The starting design is a 71-residue minibinder that lays its second and third helices against a redoxin domain-containing protein from Shewanella. All structures and binding effects described here are computed predictions, not laboratory measurements.

Target sequence: MAAFFLCLSVTASNAAPSLHLSVQDINGDAFSLSEYSGSVVYVDFWASWCGPCRKSFPWMNAMHQKYANQGLKIIAINLDTETKLAQQFLTQIQADFTIAYDPDMHVATEFEILGMPSSYLFNRKGELVAKHVGFYREEQAKYEAEIQRWLESVDD

Starting binder: SKKARYERRILKLIRRLGRLNPRLYRFAMNEYRFLEDELDDDDDYDEDEELRVESFIEFLEILLRIWAKRQ

This is the structural model for those sequences.
Amino acid sequence: MAAFFLCLSVTASNAAPSLHLSVQDINGDAFSLSEYSGSVVYVDFWASWCGPCRKSFPWMNAMHQKYANQGLKIIAINLDTETKLAQQFLTQIQADFTIAYDPDMHVATEFEILGMPSSYLFNRKGELVAKHVGFYREEQAKYEAEIQRWLESVDD
Amino acid sequence: SKKARYERRILKLIRRLGRLNPRLYRFAMNEYRFLEDELDDDDDYDEDEELRVESFIEFLEILLRIWAKRQ
């Protein structure tokens, strides 16, 4: 019953964000989020001044460790205007997933982020299928179930 | 104090964002509350706190510039 509703219930319905946007690597070189098409893509927005972001990174490391071999790609997009702040954060909190940078906030603005952290889940076709604002410890099982559901989708 | 000057500057930016879009006000105010809760109650910020506050201010200024163009 509930599993069938979950499998069918989430479709992006309007001007949804797209993976056809470029972010920067640590060297400032651009790459497109669309290069991860074919994977289930978890896009996270974070910054050094964001307290709850410090709590989401260990959970994202666990998701990366559990699901990367099943096709999960996690991309955490930093919004600090000075990359040294991101590096200081990463010295204290290791990230096993991809770190990207959006210092002009172009990507964040196209995603219309209205809270921090902000997270967006894309299916293997590059369609937005879930999003959440904030990071809540009691919701971790729900966040993981969303990832599992779309990893298990076999619309090949 | 320097802390009071940062706060006045931040709140001015947040009010300007709010005149463009009420969702931007809620976003910026919420993030400021998290930042404020992590900062010491001392008169001045330490170096790491000041860098984070400056990064937040720069974020708000860039956000304001981007959204003002969208009208």

On binder helix 2, F27 lies along the target loop from I113 to M116, while E31 touches target W49 and hydrogen-bonds to the backbone of target M116. Helix 3 brings R52, F56 and F59 against the same tryptophan, and its S55 and E58 hydrogen-bond to target D80 and T81, respectively. Each candidate is built on the best design so far, called the baseline, and compared with it. Changes always refer to binder residues.

## Candidate 1: E31K

The E31K variant is predicted to bind more weakly than the baseline. Lysine still reaches target W49 and picks up P52, but gives up the contact and backbone hydrogen bond with M116. A carboxylate accepts hydrogen bonds whereas a charged lysine only donates them, which may make lysine a poorer partner for this loop.

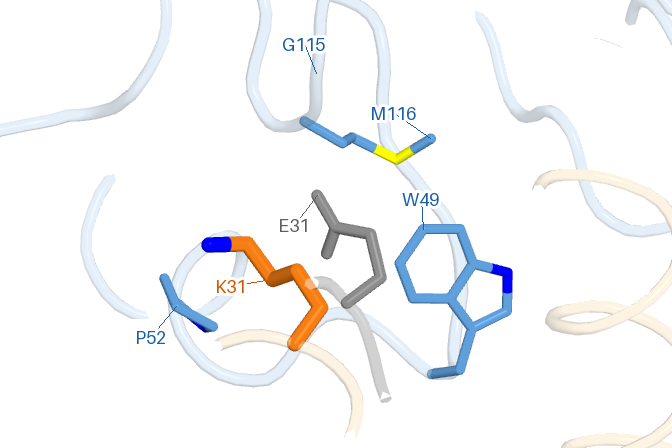
E31K, with the old side chain in gray, the new one in orange, and target W49, P52, G115 and M116 in blue. The close-ups each come from a single predicted structure, whose polar contacts are dashed; the description keeps to bonds found in a majority of the models.

## Candidate 2: F59M

For F59M, the prediction is a large regression from the baseline. Phenylalanine spans target W49 and M105, whereas methionine touches W49 and M116. Binder R52 also lets go of target S48 and W49. Both side chains at position 59 are hydrophobic, so the likely difference is where they place their bulk.

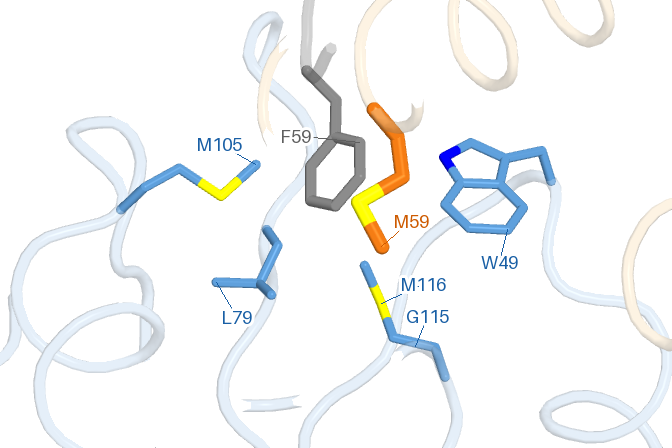
F59M among target W49, L79, M105 and M116.

## Candidate 3: S55N

The S55N variant is expected to lose affinity. Serine hydrogen-bonds to target D80. The longer asparagine bonds to T81 instead and leans on W49 and L85, while binder R52 leaves target S48 and W49. The added contacts apparently do not repay the loss of a well-placed hydroxyl.

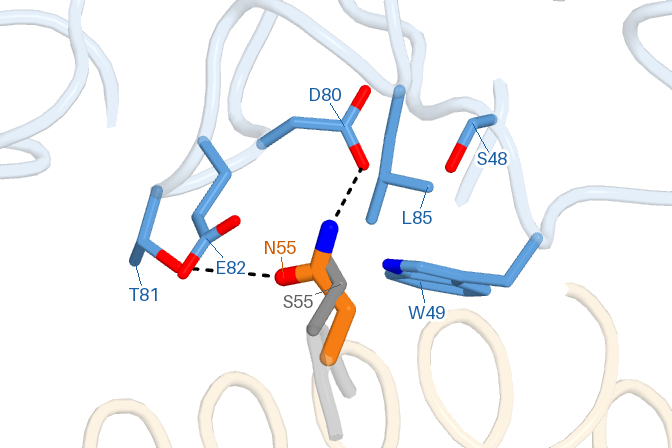
S55N beside target W49, D80, T81 and L85.

## Candidate 4: R52Y+E58D+F59L

Against the baseline, R52Y+E58D+F59L ranks lower for predicted binding. Binder Y52 trades target W49 for L85 and a hydrogen bond to Q88. The shorter D58 loses the hydrogen bond to target T81, and L59 exchanges target M105 for M116. Any of these could contribute to the drop.

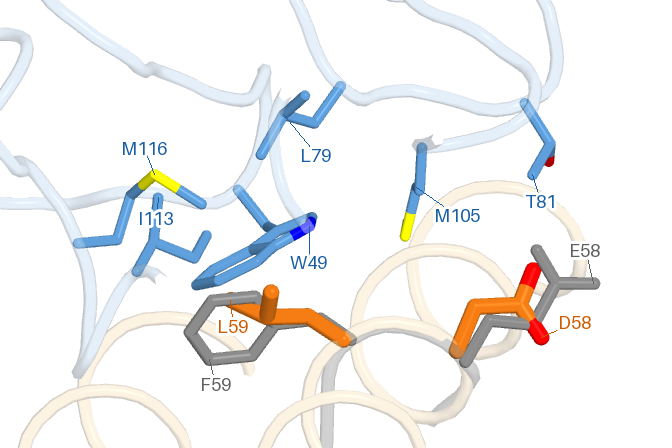
F59L and E58D near target W49, T81, M105 and M116, with the old binder laid onto the new pose.

## Candidate 5: R23W+F27Y+F59K

With R23W+F27Y+F59K, modelled binding is greatly diminished. The binder shifts: W23 stays on target L114, but Y27 leaves the target's I113 to M116 loop for V133. K59 loses target M105 and brings a charge among nonpolar side chains. That is plausibly costly, though its effect cannot be separated from the others.

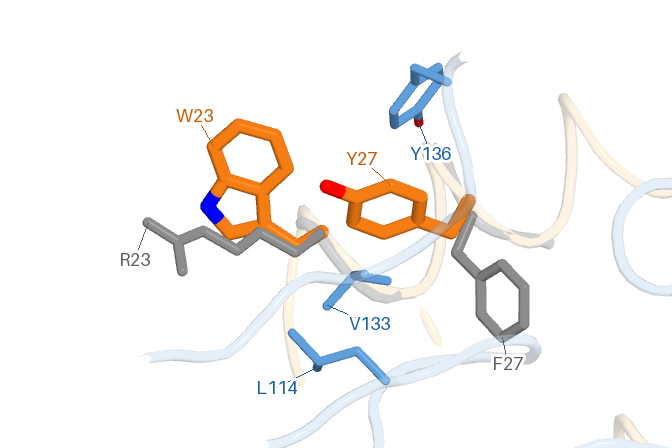
F27Y and R23W near target L114, V133 and Y136, with the old binder laid onto the new pose.

## Candidate 6: E38M

The E38M variant is predicted to bind far more strongly than the baseline. Glutamate only grazes target G51, whereas methionine settles against W49. Elsewhere, binder S55 gains hydrogen bonds to target W49 and the T81 backbone, and binder F59 reaches target L79. Replacing a charge with a flexible nonpolar chain beside the tryptophan may help the whole region seat better. E38M is carried forward.

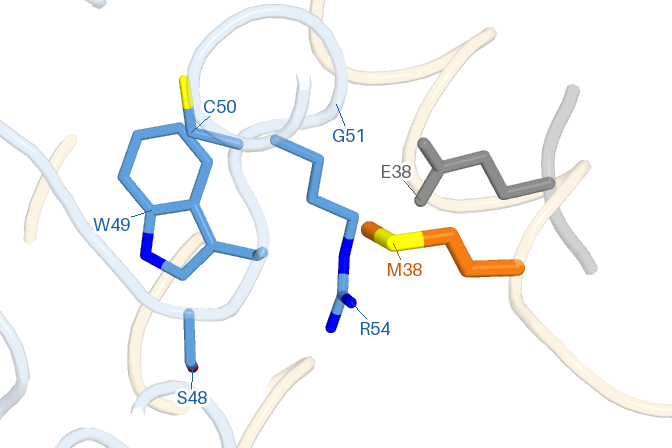
E38M beside target W49, C50, G51 and R54.

## Candidate 7: F59S

F59S is computed to be a large step back from the new baseline. Phenylalanine now occupies a hollow formed by target W49, L79, M105, I113, G115 and M116, of which serine touches only W49. A small polar group probably leaves this greasy surface poorly covered.

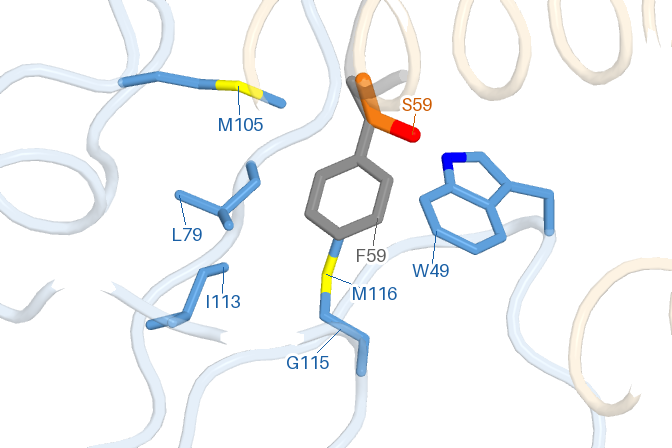
F59S among target W49, L79, M105, I113 and M116.

## Candidate 8: F59V

The F59V variant is expected to keep roughly the baseline's affinity. Valine retains target W49, L79 and M105, unlike serine or the earlier methionine. Binder L63, I66 and W67 also make new contacts along the target's I113 to G115 stretch, perhaps compensating for the missing ring. With no clear gain, F59 stays.

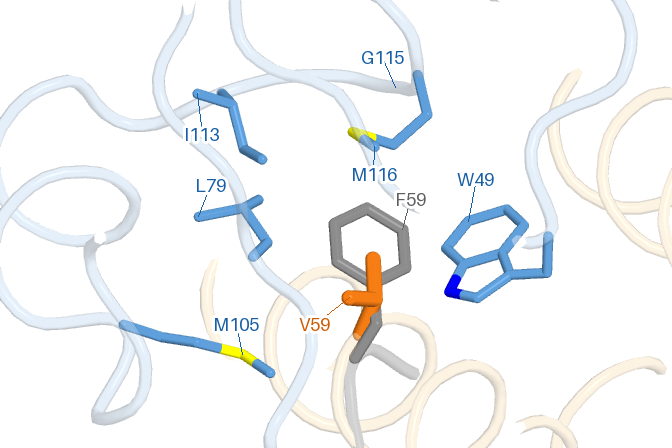
F59V among target W49, L79, M105, I113 and M116.

## Candidate 9: R70Y

Benchmarked against the baseline, R70Y ranks higher for predicted binding. In the baseline, arginine forms a salt bridge with target E112. Tyrosine both rests against that glutamate and hydrogen-bonds to it, while binder K69 takes over the salt bridge. The benefit may come from adding contact without sacrificing a charge pair. R70Y joins E38M in the baseline.

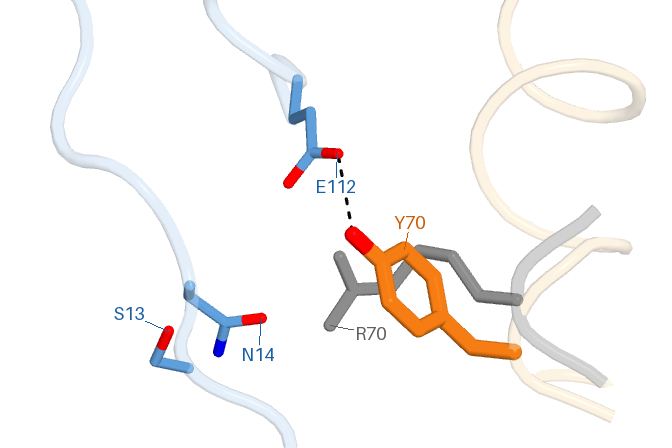
R70Y near target S13, N14 and E112.

## Candidate 10: L24R+F59L+Y70F

In the L24R+F59L+Y70F mutant, computed binding is sharply reduced. R24 adds a hydrogen bond to the backbone of target L114, but L59 loses target L79, I113 and G115, and F70 lacks the hydroxyl that bonded to target E112. The losses seem to outweigh the new bond, although no single change can be blamed.

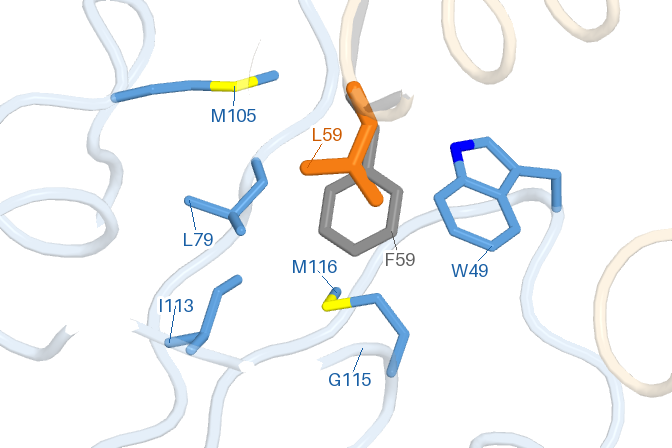
F59L among target W49, L79, M105, I113 and M116.

## Candidate 11: E31W+L51D+I66Y

The E31W+L51D+I66Y variant is expected to bind much more weakly than the baseline. Each change adds a polar contact: W31 to the backbone of target M116, D51 to target K84, and Y66 to target E112. Yet D51 also sits near the like charge of target E82, and binder M38 and S55 lose their hold on target W49. Disturbing the tryptophan's surroundings may cost more than the new bonds return.

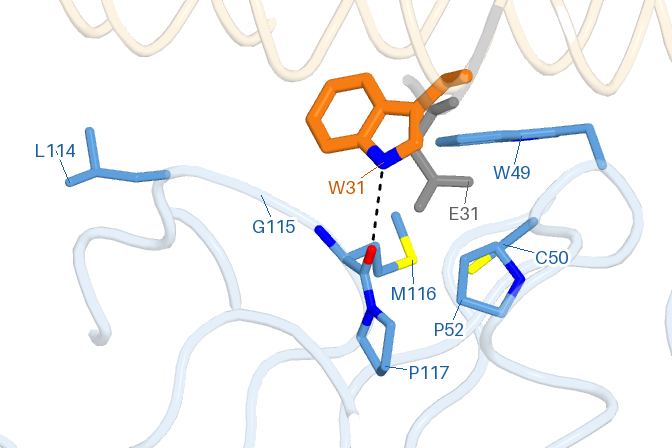
E31W beside target W49, P52, G115 and M116.

## Candidate 12: L35Q+R52K+K69N

L35Q+R52K+K69N is a predicted regression from the baseline. Q35 gains a hydrogen bond to the backbone of target W49, but K52 moves from that tryptophan to target L85. N69 gives up the salt bridge with target E112 and finds no stable partner. Either loss could matter.

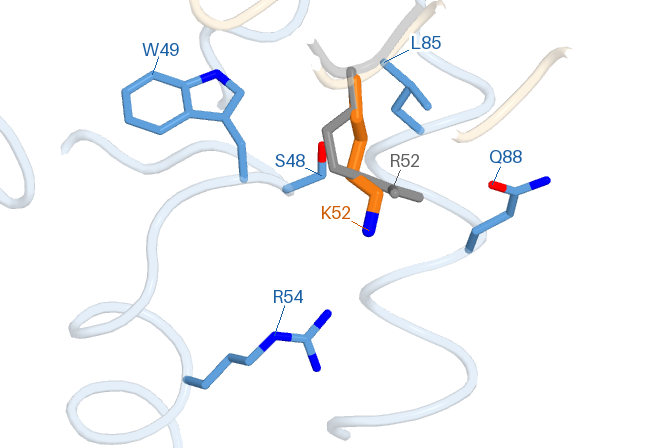
R52K near target S48, W49, L85 and Q88.

## Candidate 13: E31F

The E31F variant is expected to lose a great deal of affinity. Phenylalanine keeps target W49, P52 and M116 and swaps C50 for G115, so its own contacts explain little. However, binder F27, M38 and W67 lose target L114, W49 and E112, respectively. A bulky ring may displace its neighbors, and it offers no polar group to the nearby target backbone.

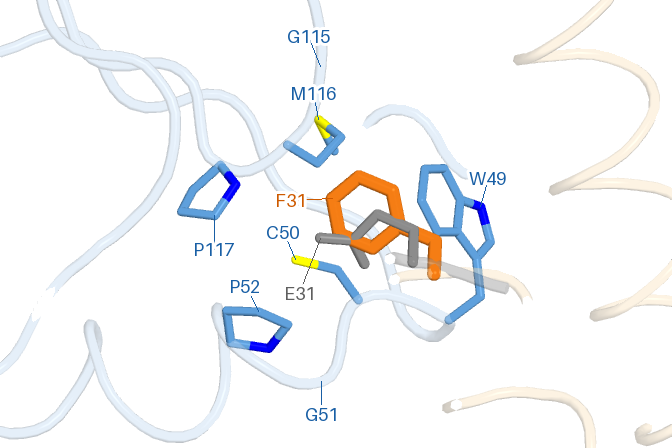
E31F beside target W49, C50, P52, G115 and M116.

## Candidate 14: F56Y

Compared with the baseline, F56Y ranks about equally for predicted binding. Either ring lies against target W49, and the added hydroxyl finds no hydrogen-bond partner on the target. The shared ring seems to do the work, and F56 is retained.

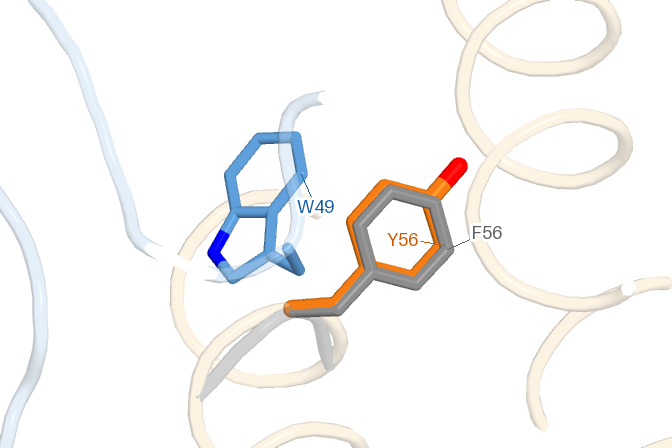
F56Y beside target W49.

## Candidate 15: R52M

With R52M, modelled binding is essentially preserved. Methionine drops the contact with target S48 but stays on W49. This suggests that arginine's charge matters less here than having a long chain against the tryptophan. The baseline is unchanged.

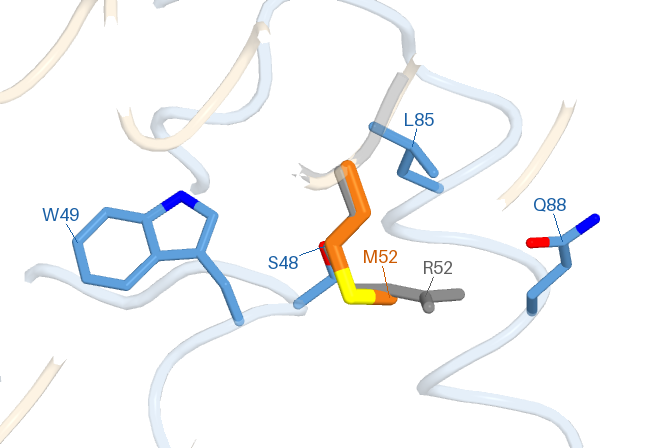
R52M near target S48, W49, L85 and Q88.

## Candidate 16: E31W+S55F+W67L

The E31W+S55F+W67L variant is predicted to show far weaker binding than the baseline. Its placement is too uncertain for new contacts to be read. Chemically, F55 cannot make serine's hydrogen bonds to target W49, D80 and T81, and L67 lacks the ring NH with which tryptophan can bond to the backbone of target I113. W31 adds bulk as well, but the cause remains unresolved.

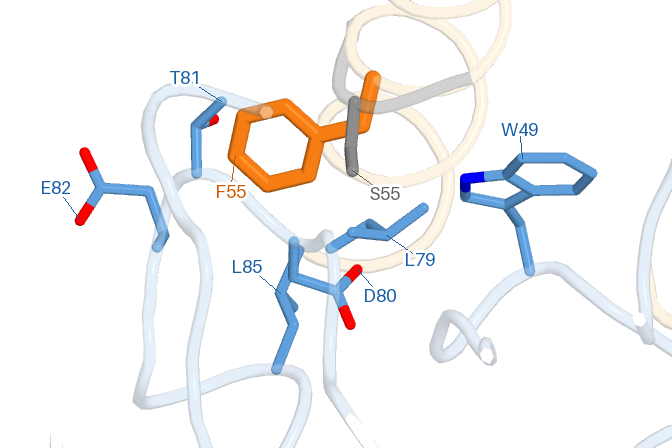
S55F with target W49, D80, T81 and L85.

## Candidate 17: L63E

For L63E, the computed result is a large regression. Leucine nestles against target I113 and L114, whereas glutamate only skims that loop. Holding a carboxylate against nonpolar side chains means shedding water with no charge partner in return, which probably explains the retreat.

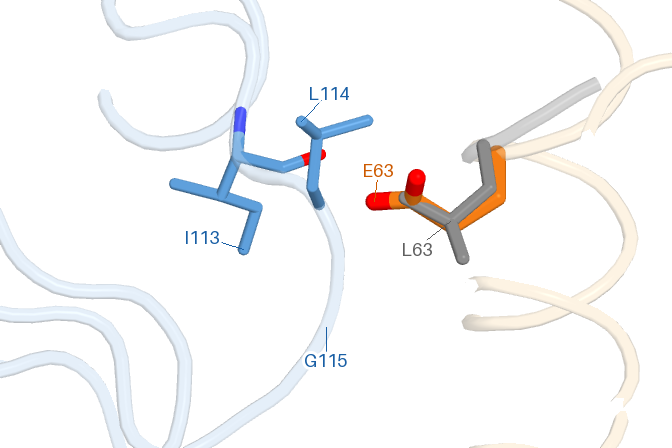
L63E beside target I113, L114 and G115.

## Candidate 18: F34Y

The F34Y variant is expected to have about the same affinity as the baseline. Both rings cover target G51 and P52, a familiar pairing of an aromatic face with glycine and proline. The hydroxyl appears to add little, so F34 remains.

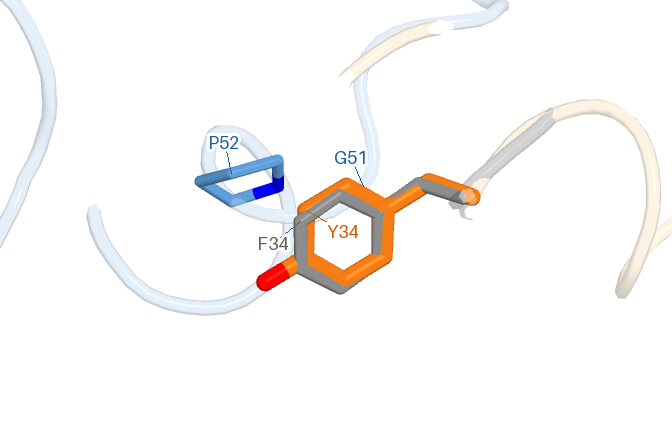
F34Y beside target G51 and P52.

## Candidate 19: R52M+I62Y+Y70R

Set against the baseline, R52M+I62Y+Y70R ranks higher for predicted binding. Where I62 touches only target M105, Y62 also reaches target T109 and I113 and hydrogen-bonds to the backbones of A108 and I113. M52 lies against target W49 and L85, and the restored R70 rests on target L114 instead of E112. Since R52M alone is neutral and Y70R undoes an earlier gain, Y62 is a plausible contributor, but no candidate isolates it. All three changes are kept.

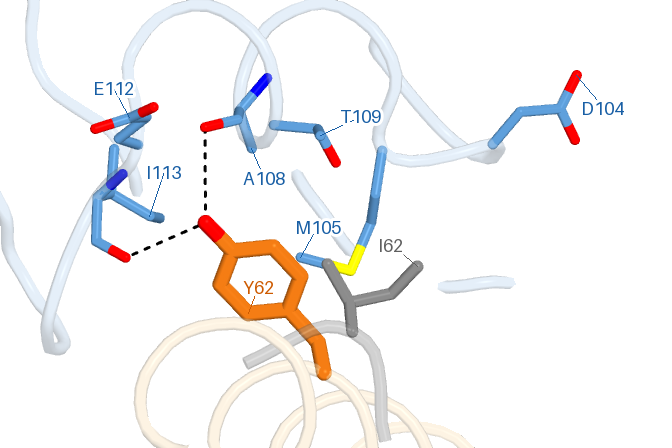
I62Y among target M105, A108, T109 and I113.

## The resulting design

Candidate 19 is the best design overall. It differs from the start by E38M+R52M+I62Y and is predicted to bind far better, with a confidently modelled interface.

Final binder: SKKARYERRILKLIRRLGRLNPRLYRFAMNEYRFLEDMLDDDDDYDEDEELMVESFIEFLEYLLRIWAKRQ

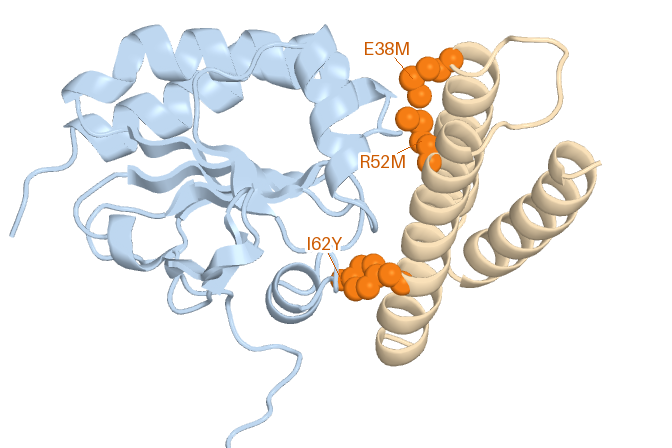
The final complex, with the target in pale blue, the binder in pale orange, and the side chains that differ from the start as orange spheres.

## What this target wants

The predictions favor a binder that surrounds target W49 with mostly nonpolar side chains, here F27, M52, F56 and F59. Binder position 52 accepts arginine or methionine, and position 56 takes phenylalanine or tyrosine, as does position 34 over target G51. Methionine in place of glutamate at 38 gives the largest predicted gain, possibly indirectly, since its own contact with target W49 does not persist in the final model.

Binder position 59 favors a hydrophobic shape that reaches target L79 and M105 as well as W49. Phenylalanine and valine serve, while methionine and serine do not, and leucine appears only in losing combinations. Along the target's A108 to L114 stretch, the best model uses leucine at 63 for nonpolar contact, with tyrosine at 62 and tryptophan at 67 adding backbone hydrogen bonds.

Polar residues matter too: the predictions favor glutamate at binder position 31 and a small serine at 55, facing target D80 and T81. They argue against lysine or a bulky ring at 31, enlarging 55, and a negative charge at 63. They also warn against buying a new hydrogen bond at the expense of the fit around target W49.